Designing an antibody Fv against a viral CD59 homolog

The target was the surface glycoprotein CD59 homolog of Saimiriine herpesvirus 2.

Target sequence: LQCYNCSHSTMQCTTSTSCTSNLDSCLIAKAGSGVYYRCWKFDDCSFKRISNQLSETQLKYHCCKKNLCNVNKGIEN

Starting Fv, numbered sequentially along each chain: VH: QVQLVQSGAEVKKPGASVKVSCKASGYTFTNYYIHWVRQAPGQGLEWMGYIDPFDGDTKYNEKFKGKATMTSDTSASTAYMELSSLRSDDTAVYYCARSSMTDYDFDYWGQGTTVTVSS VL: DIVMTQSPSTLSASVGDRVTITCKASQSIRDWLAWYQQKPGKAPKLLISDASSLQSGVPSRFSGSGSGTEFTLTISSLQPDDFATYFCQQDIPTSPTFGQGTKLEIK

A model of the two together, with the target as the first chain:
């Protein structure tokens, strides 16, 4: 599985990585003005787990299971 | 159970404005975008824009900039679209629909609000 | 904007027929295409996402295929409930656009 992998970016994420076999999904999480892009375990796709691991108390998030699916459609090219 | 419920039909005169509401239930309102799509009588679907209830960010189709204003009230789980300076060619059904931030696949739609502009 | 062109505009068919509706994008949209069904007086209903992924509760007689610029929606054995207007929609990270629609009528 390939996912975008950027730390708290305010711009389009163009960096990708191959996920380890235990990370079966791609995460996108918005907190403040920035967005996190990660490989993620789908069973950990919840507010509590994401909030704890990213140290963010206010966030919206989505997990998906296709290559490079964690795009931010809210950012124009 | 996800549901989007829109306000009722409106009849307006040219030059007036109208505000359509879209109340969401059955999901975390701030986790999804609310899009607005219009359908003129006998016509196809036309995307107007979205609001992100998480932070109030909006994006408009260029065609509707200055015509439509999209807002939300997170405490009421409700999105709004106001149409200004109505003309007869603004007569249409206006839908709200939700999407994730990664896919603009509209999996749930409101029932539509008919706006009729006539003198 | 990406122009989505559907063909045919109107299709007449009988119950039991196999029908195919085509959607063409003015530039590559990968597999980021959705299909909707709309009956008169009703909101559109999402049938297919990502060109070929069937939504939950949609009958298996519906299928989608294609990538890049050309996409098809196929109904393998038409049922009375399938007479409706069908729209394709692209969702790449610009502004989403819809095809003009294909009205499927009873012959």
């Amino acid at each position: 599985l390939q996912c975008y992998n950027c730390s708290h970016s305010t711009m389009q994420c163009t960096t990708s990585t191959s996920c380890t076999s235990n990370l079966d999904s791609c995460l996108i999480a918005k907190a403040g003005s920035g967005v996190y892009y990660r490989c993620w375990k789908f069973d950990d796709c919840s507010f509590k787990r994401i909030s704890n691991q990213l140290s963010e108390t206010q966030l919206k998030y989505h997990c998906c299971k296709k290559n490079l699916c964690n795009v931010n459609k809210g950012i124009e090219n | 159970q996800v549901q989007l419920v829109q306000s009722g039909a409106e009849v307006k005169k040219p030059g007036a404005s109208v505000k359509v509401s879209c109340k969401a239930s059955g999901y975390t309102f701030t986790n999804y975008y609310i899009h607005w799509v219009r359908q003129a009588p006998g016509q196809g679907l036309e995307w107007m824009g979205y609001i992100d209830p998480f932070d109030g960010d909006t994006k408009y189709n260029e065609k509707f900039k200055g015509k439509a204003t999209m807002t939300s009230d997170t405490s009421a789980s409700t999105a709004y679209m106001e149409l200004s300076s109505l003309r007869s060619d603004d007569t249409a059904v206006y839908y709200c629909a939700r999407s994730s931030m990664t896919d603009y696949d509209f999996d749930y739609w409101g029932q539509g609000t008919t706006v009729t502009v006539s003198s | 904007d990406i122009v989505m062109t559907q063909s045919p505009s109107t299709l007449s068919a009988s119950v039991g027929d196999r029908v195919t509706i085509t959607c063409k994008a003015s530039q590559s949209i990968r597999d980021w295409l959705a299909w909707y069904q709309q009956k008169p007086g009703k909101a559109p209903k999402l049938l297919i996402s990502d060109a070929s992924s069937l939504q939950s509760g949609v009958p298996s007689r519906f299928s989608g295929s294609g990538s890049g610029t050309e996409f098809t929606l196929t109904i393998s054995s038409l049922q009375p409930d399938d007479f409706a207007t069908y729209f394709c929609q692209q969702d790449i990270p610009t502004s989403p656009t819809f095809g003009q629609g294909t009205k499927l009528e009873i012959k």

All structures and binding effects here are model predictions, and experiments might show otherwise.

Step 1. Heavy-chain Phe54Asn and Lys59Arg, with light-chain Asp50Gln, ranked lower than the starting design and were dropped. They removed an aromatic ring and a negative charge, but neither design could be placed reliably on the target, so contacts offered no explanation.

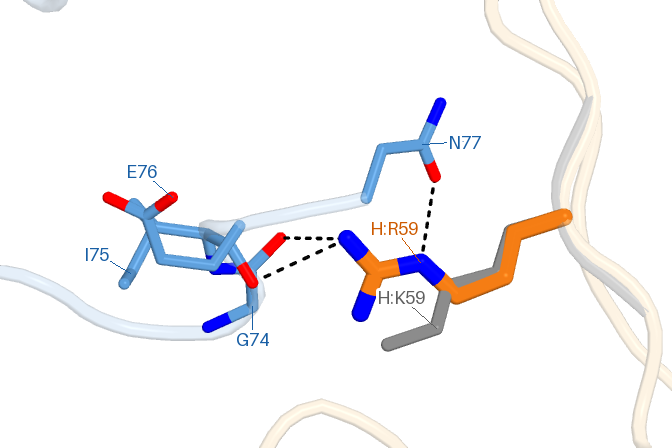
Heavy-chain Lys59Arg with target Gly74 to Asn77, the old binder overlaid on the new pose (old side chain gray, new orange, target blue). In every panel, a dashed line is a polar contact in that particular model; the text goes by what most predictions agree on, which may be fewer bonds.

Step 2. Heavy-chain Phe54Leu alone also ranked lower, and the starting design stayed. Leucine kept the position hydrophobic, so the ring itself may have mattered, though there was again no dependable pose to examine.

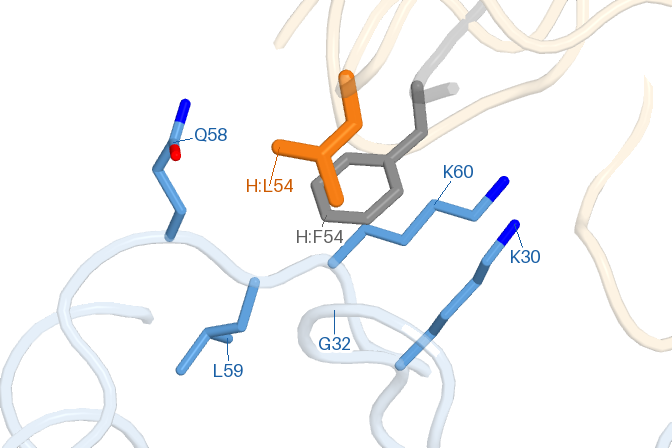
Heavy-chain Phe54Leu with target Lys30, Gln58, Leu59 and Lys60.

Step 3. Heavy-chain Asn31Gln and Tyr33Asn, with light-chain Pro93Arg, ranked higher and became the best design so far. A well-defined complex now appeared. In CDR-H1, Gln31 hydrogen-bonded to the backbone of target Leu59 and Tyr61 and lay against target Lys60, to which heavy-chain Asn33 also hydrogen-bonded. Light-chain Arg93 only grazed target Lys73. The two amides plausibly anchored the loop along the target's strand, but no mutation was tested alone.

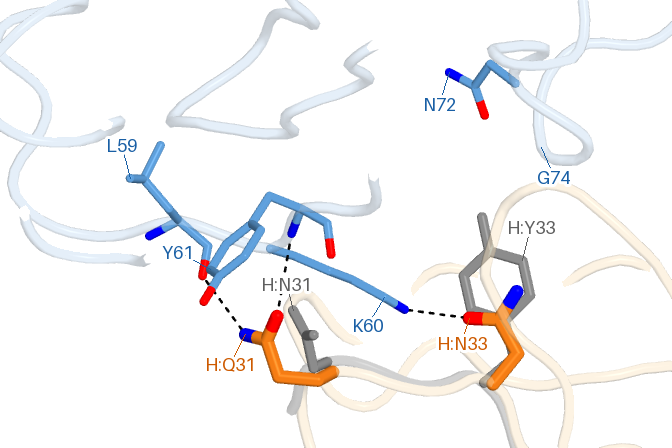
Heavy-chain Asn31Gln and Tyr33Asn with target Leu59, Lys60 and Tyr61.

Step 4. With heavy-chain Thr30Phe and Tyr104Glu and light-chain Arg93Met, the variant ranked lower than the best design so far and was set aside. Heavy-chain Phe30 gained a backbone hydrogen bond to target Lys60. Target Lys73, however, lost its packing against heavy-chain Tyr104 and light-chain Trp32, and its backbone bond to heavy-chain Met101. Loosening that lysine may have outweighed the gains elsewhere.

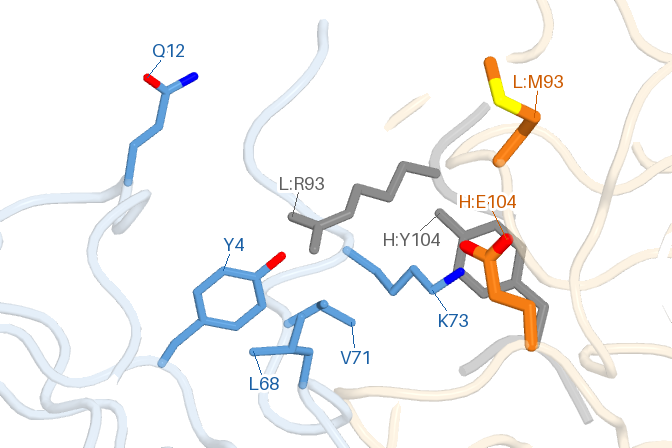
Light-chain Arg93Met and heavy-chain Tyr104Glu with target Leu68, Val71 and Lys73.

Step 5. Heavy-chain Asp52Glu and Met101Val, with light-chain Arg93Glu, ranked far lower and were discarded. No reliable pose remained. Previously, heavy-chain Asp52 had formed salt bridges with target Lys30 and Lys60, while heavy-chain Met101 rested on target Ile28 and Lys60. A longer acid or a shorter hydrophobe might have fitted poorly, but their effects could not be separated from the light-chain charge reversal.

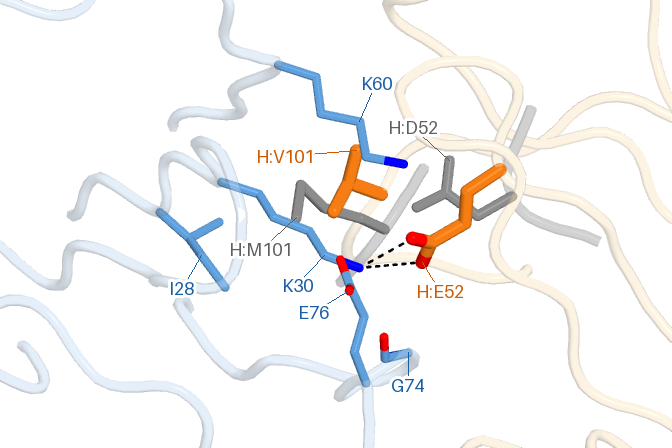
Heavy-chain Met101Val and Asp52Glu with target Ile28, Lys30 and Lys60.

Step 6. On its own, heavy-chain Gln31Glu ranked far lower, so glutamine stayed. The variant had no well-defined pose. Glutamate resembles glutamine in shape but lacks its hydrogen-bond donor, so it probably could not keep the bonds to the backbone of target Leu59 and Tyr61. The positive charge of nearby target Lys60 evidently did not compensate.

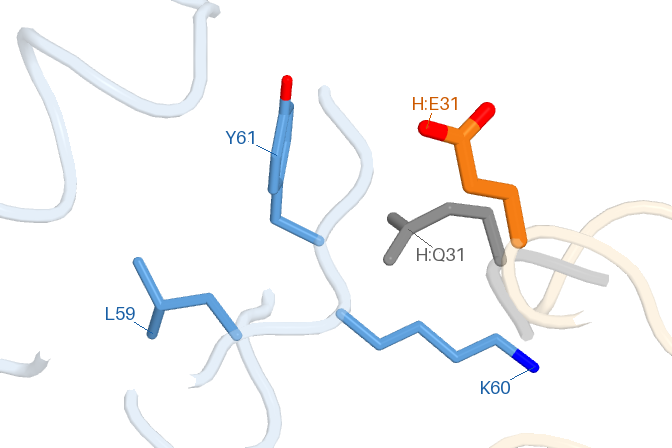
Heavy-chain Gln31Glu with target Leu59, Lys60 and Tyr61.

Step 7. Heavy-chain Ser100Thr and Asp103Tyr, with light-chain Arg93Pro, left the rank about unchanged and were not kept. Heavy-chain Thr100 brushed target His62 as serine had, and Tyr103 traded a faint contact with target Lys73 for faint ones with target His62, Cys64 and Cys69. Light-chain Pro93 made no lasting contact, which suggested that the arginine had contributed little.

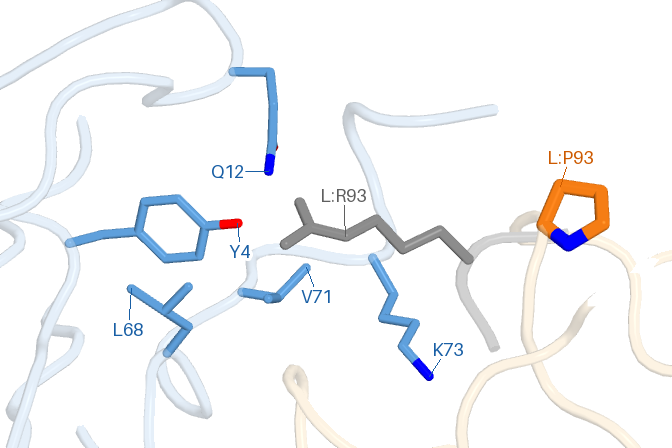
Light-chain Arg93Pro with target Leu68, Val71 and Lys73.

Step 8. The heavy-chain combination Asp52Thr, Phe54Tyr and Met101Asp ranked far lower and was rejected. Its placement on the target was uncertain. It removed the acid bridging target Lys30 and Lys60, added a hydroxyl to the ring lying against those lysines, and put a charge where methionine had met target Ile28. Any of these could have hurt.

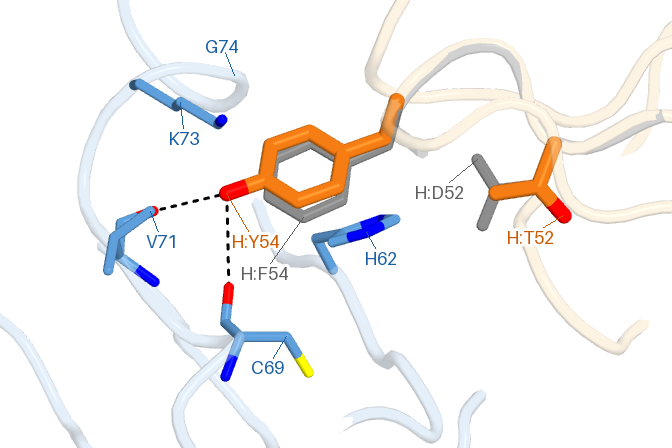
Heavy-chain Phe54Tyr and Asp52Thr with target His62, Val71 and Lys73, the old binder overlaid on the new pose.

Step 9. Heavy-chain Met101Thr probably ranked lower, and methionine was retained. Threonine only skimmed target Ile28 and Lys60 and lost the backbone bond to target Lys73. Although some packing appeared elsewhere, this site seemed to prefer a larger, less polar side chain.

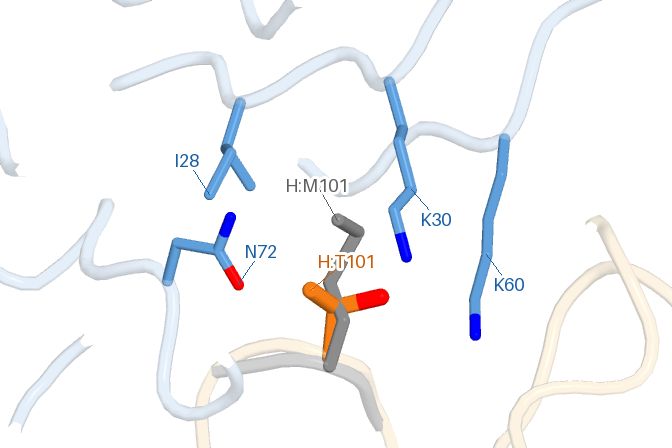
Heavy-chain Met101Thr with target Ile28, Lys30, Lys60 and Asn72.

Step 10. Heavy-chain Phe54Glu and Ser100Tyr, with light-chain Ile92Gln, ranked far lower and were dropped. The complex could no longer be modelled with confidence. Heavy-chain Phe54 had covered target Lys30, Gln58, Leu59 and Lys60, whereas the other two positions hardly reached the target. Losing the ring was a plausible cause, as was crowding by the new tyrosine.

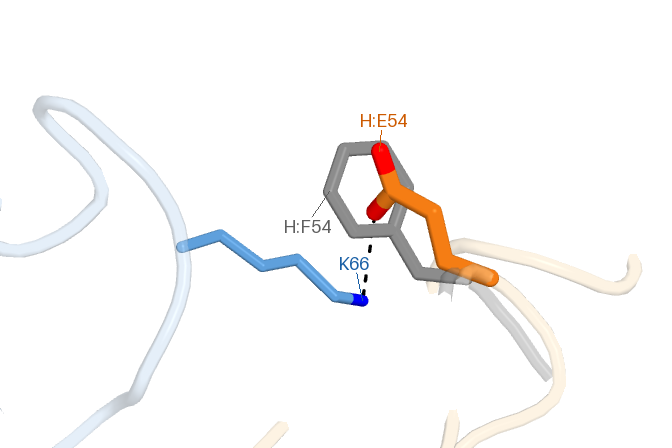
Heavy-chain Phe54Glu with target Lys66, the old binder overlaid on the new pose.

Step 11. Together, heavy-chain Ser100Thr, Met101Ile and Tyr104Phe ranked higher, replacing the step 3 variant as the best design so far. In CDR-H3, Thr100 now packed against target His62, and Phe104 kept the contact with target Lys73. Ile101 lost its backbone bond to that lysine but extended its packing from target Ile28 and Lys60 to Lys30 and Tyr61. Heavy-chain Thr102 and light-chain Thr94 gained hydrogen bonds to target Lys73. Fuller nonpolar packing may explain the gain, though no single mutation could be credited.

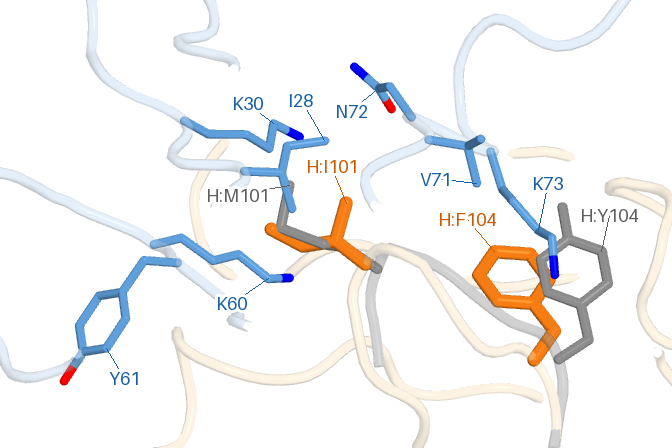
Heavy-chain Met101Ile and Tyr104Phe with target Ile28, Lys30, Lys60, Tyr61 and Lys73.

Step 12. Heavy-chain Thr102Ser ranked higher and was carried forward. Threonine had leaned on target His62, Asn70 and Val71. Serine stayed against Val71 and added hydrogen bonds to the backbone of target Cys69 and Val71, while heavy-chain Ile101 gained a backbone bond to target Lys73. Removing a methyl group probably let the loop settle closer.

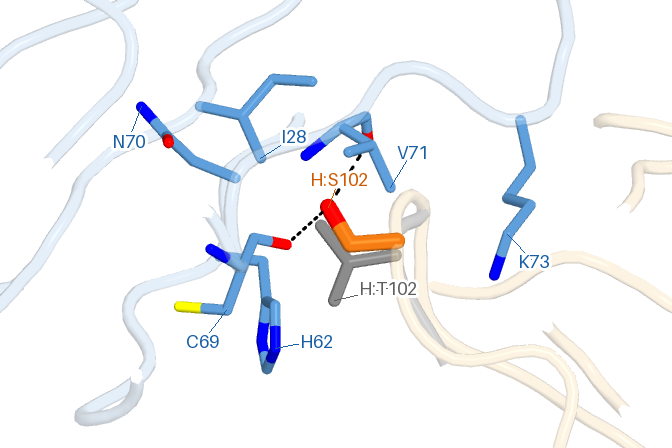
Heavy-chain Thr102Ser with target His62, Cys69, Val71 and Lys73.

Step 13. Heavy-chain Gln31Asn, Thr100Ser and Ser102Ala ranked about level with the best design so far, which stayed. Heavy-chain Asn31 still bonded to the backbone of target Tyr61, and Ser100 still met target His62. Heavy-chain Ala102 gave up serine's hydrogen bonds, while light-chain Asp91 gained a salt bridge to target Lys73. Small size at position 102 may have mattered more than the hydroxyl, or gains may have offset losses.

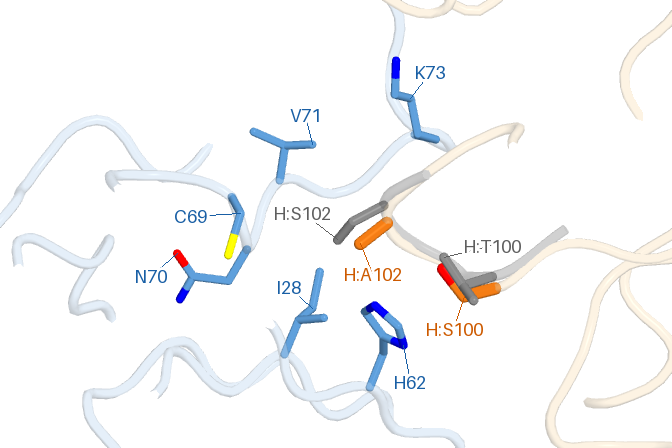
Heavy-chain Ser102Ala and Thr100Ser with target His62, Cys69 and Val71.

Step 14. Heavy-chain Tyr50Ser and Phe104Asp, with light-chain Arg93Thr, made little difference to the rank and were not adopted. Heavy-chain Asp104 lay against target Lys73 as the ring had, and the replaced tyrosine and arginine had made only glancing contacts. These positions appeared tolerant.

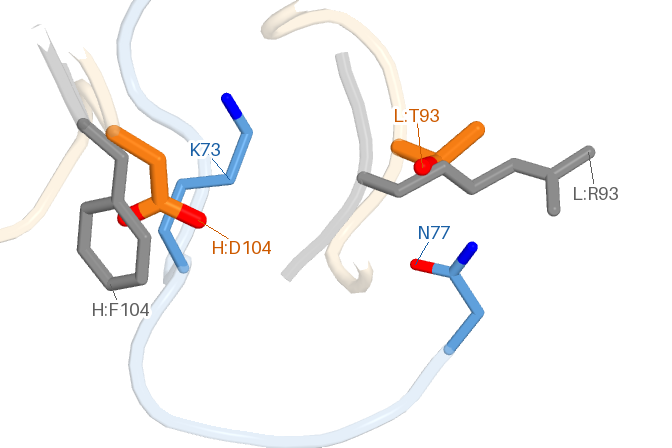
Heavy-chain Phe104Asp and light-chain Arg93Thr with target Lys73 and Asn77.

Step 15. Heavy-chain Asp103Tyr alone ranked higher and was kept. Aspartate's hydrogen bond to target His62 gave way to packing across target His62, Cys64 and Cys69, a patch that seemed to suit a broad ring. In step 7 this tyrosine had only brushed the patch, perhaps because its neighbours in the loop differed.

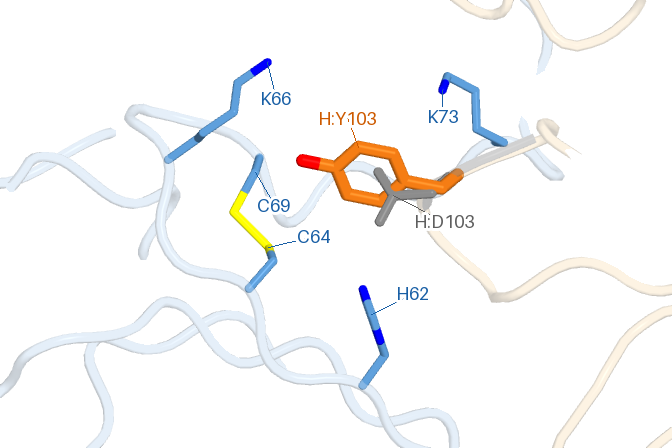
Heavy-chain Asp103Tyr with target His62, Cys64 and Cys69.

Step 16. With heavy-chain Ile101Asp the design ranked far lower, so isoleucine stayed. No trustworthy pose was found. Isoleucine had nestled among target Ile28, Lys30, Lys60 and Tyr61. The lysines might seem to invite an acid, but they probably presented their hydrocarbon stems here, making a short, charged side chain costly to bury.

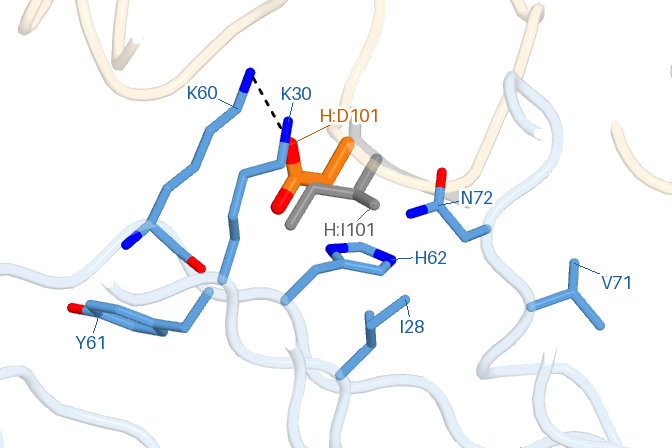
Heavy-chain Ile101Asp with target Ile28, Lys30, Lys60 and Tyr61.

The best design overall came from step 15 and ranked far higher than the start, with a confidently predicted interface. It carried heavy-chain Asn31Gln, Tyr33Asn, Ser100Thr, Met101Ile, Thr102Ser, Asp103Tyr and Tyr104Phe, plus light-chain Pro93Arg.

Final Fv: VH: QVQLVQSGAEVKKPGASVKVSCKASGYTFTQYNIHWVRQAPGQGLEWMGYIDPFDGDTKYNEKFKGKATMTSDTSASTAYMELSSLRSDDTAVYYCARSTISYFDFDYWGQGTTVTVSS VL: DIVMTQSPSTLSASVGDRVTITCKASQSIRDWLAWYQQKPGKAPKLLISDASSLQSGVPSRFSGSGSGTEFTLTISSLQPDDFATYFCQQDIRTSPTFGQGTKLEIK

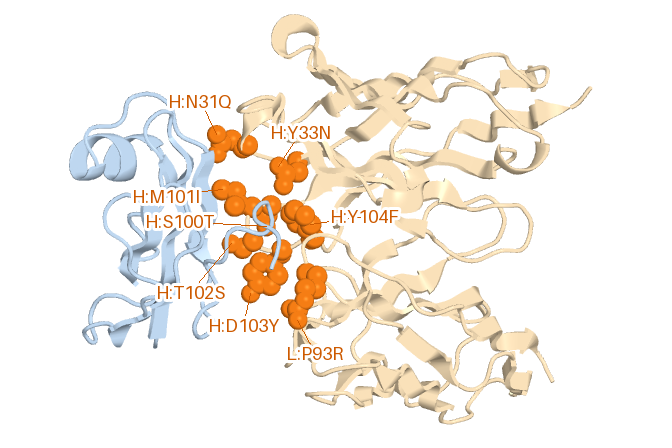
The whole final complex, with the target pale blue, the binder pale orange and side chains that differ from the start as orange spheres.

Against this target, the predictions favored an interface carried mainly by the heavy chain. In CDR-H3 they favored a sizeable hydrophobe at 101 against target Ile28 and Lys60, a small residue at 102 beside target Val71, and tyrosine at 103 over target His62, Cys64 and Cys69. Heavy-chain position 31 called for a neutral amide able to bond to the target's backbone.

The favored design also engaged the target's lysines. Heavy-chain Asn33, Asp52, Phe54 and Asp55 gathered around target Lys30 and Lys60, light-chain Asp31 and Asp50 paired with target Lys66, and both chains hydrogen-bonded to target Lys73. Heavy-chain positions 50 and 104 and light-chain position 93 looked more forgiving. The predictions argued against acids at heavy-chain 31 or 101, despite the nearby lysines, and against replacing heavy-chain Phe54 or Asp52, though the latter was only changed alongside other mutations.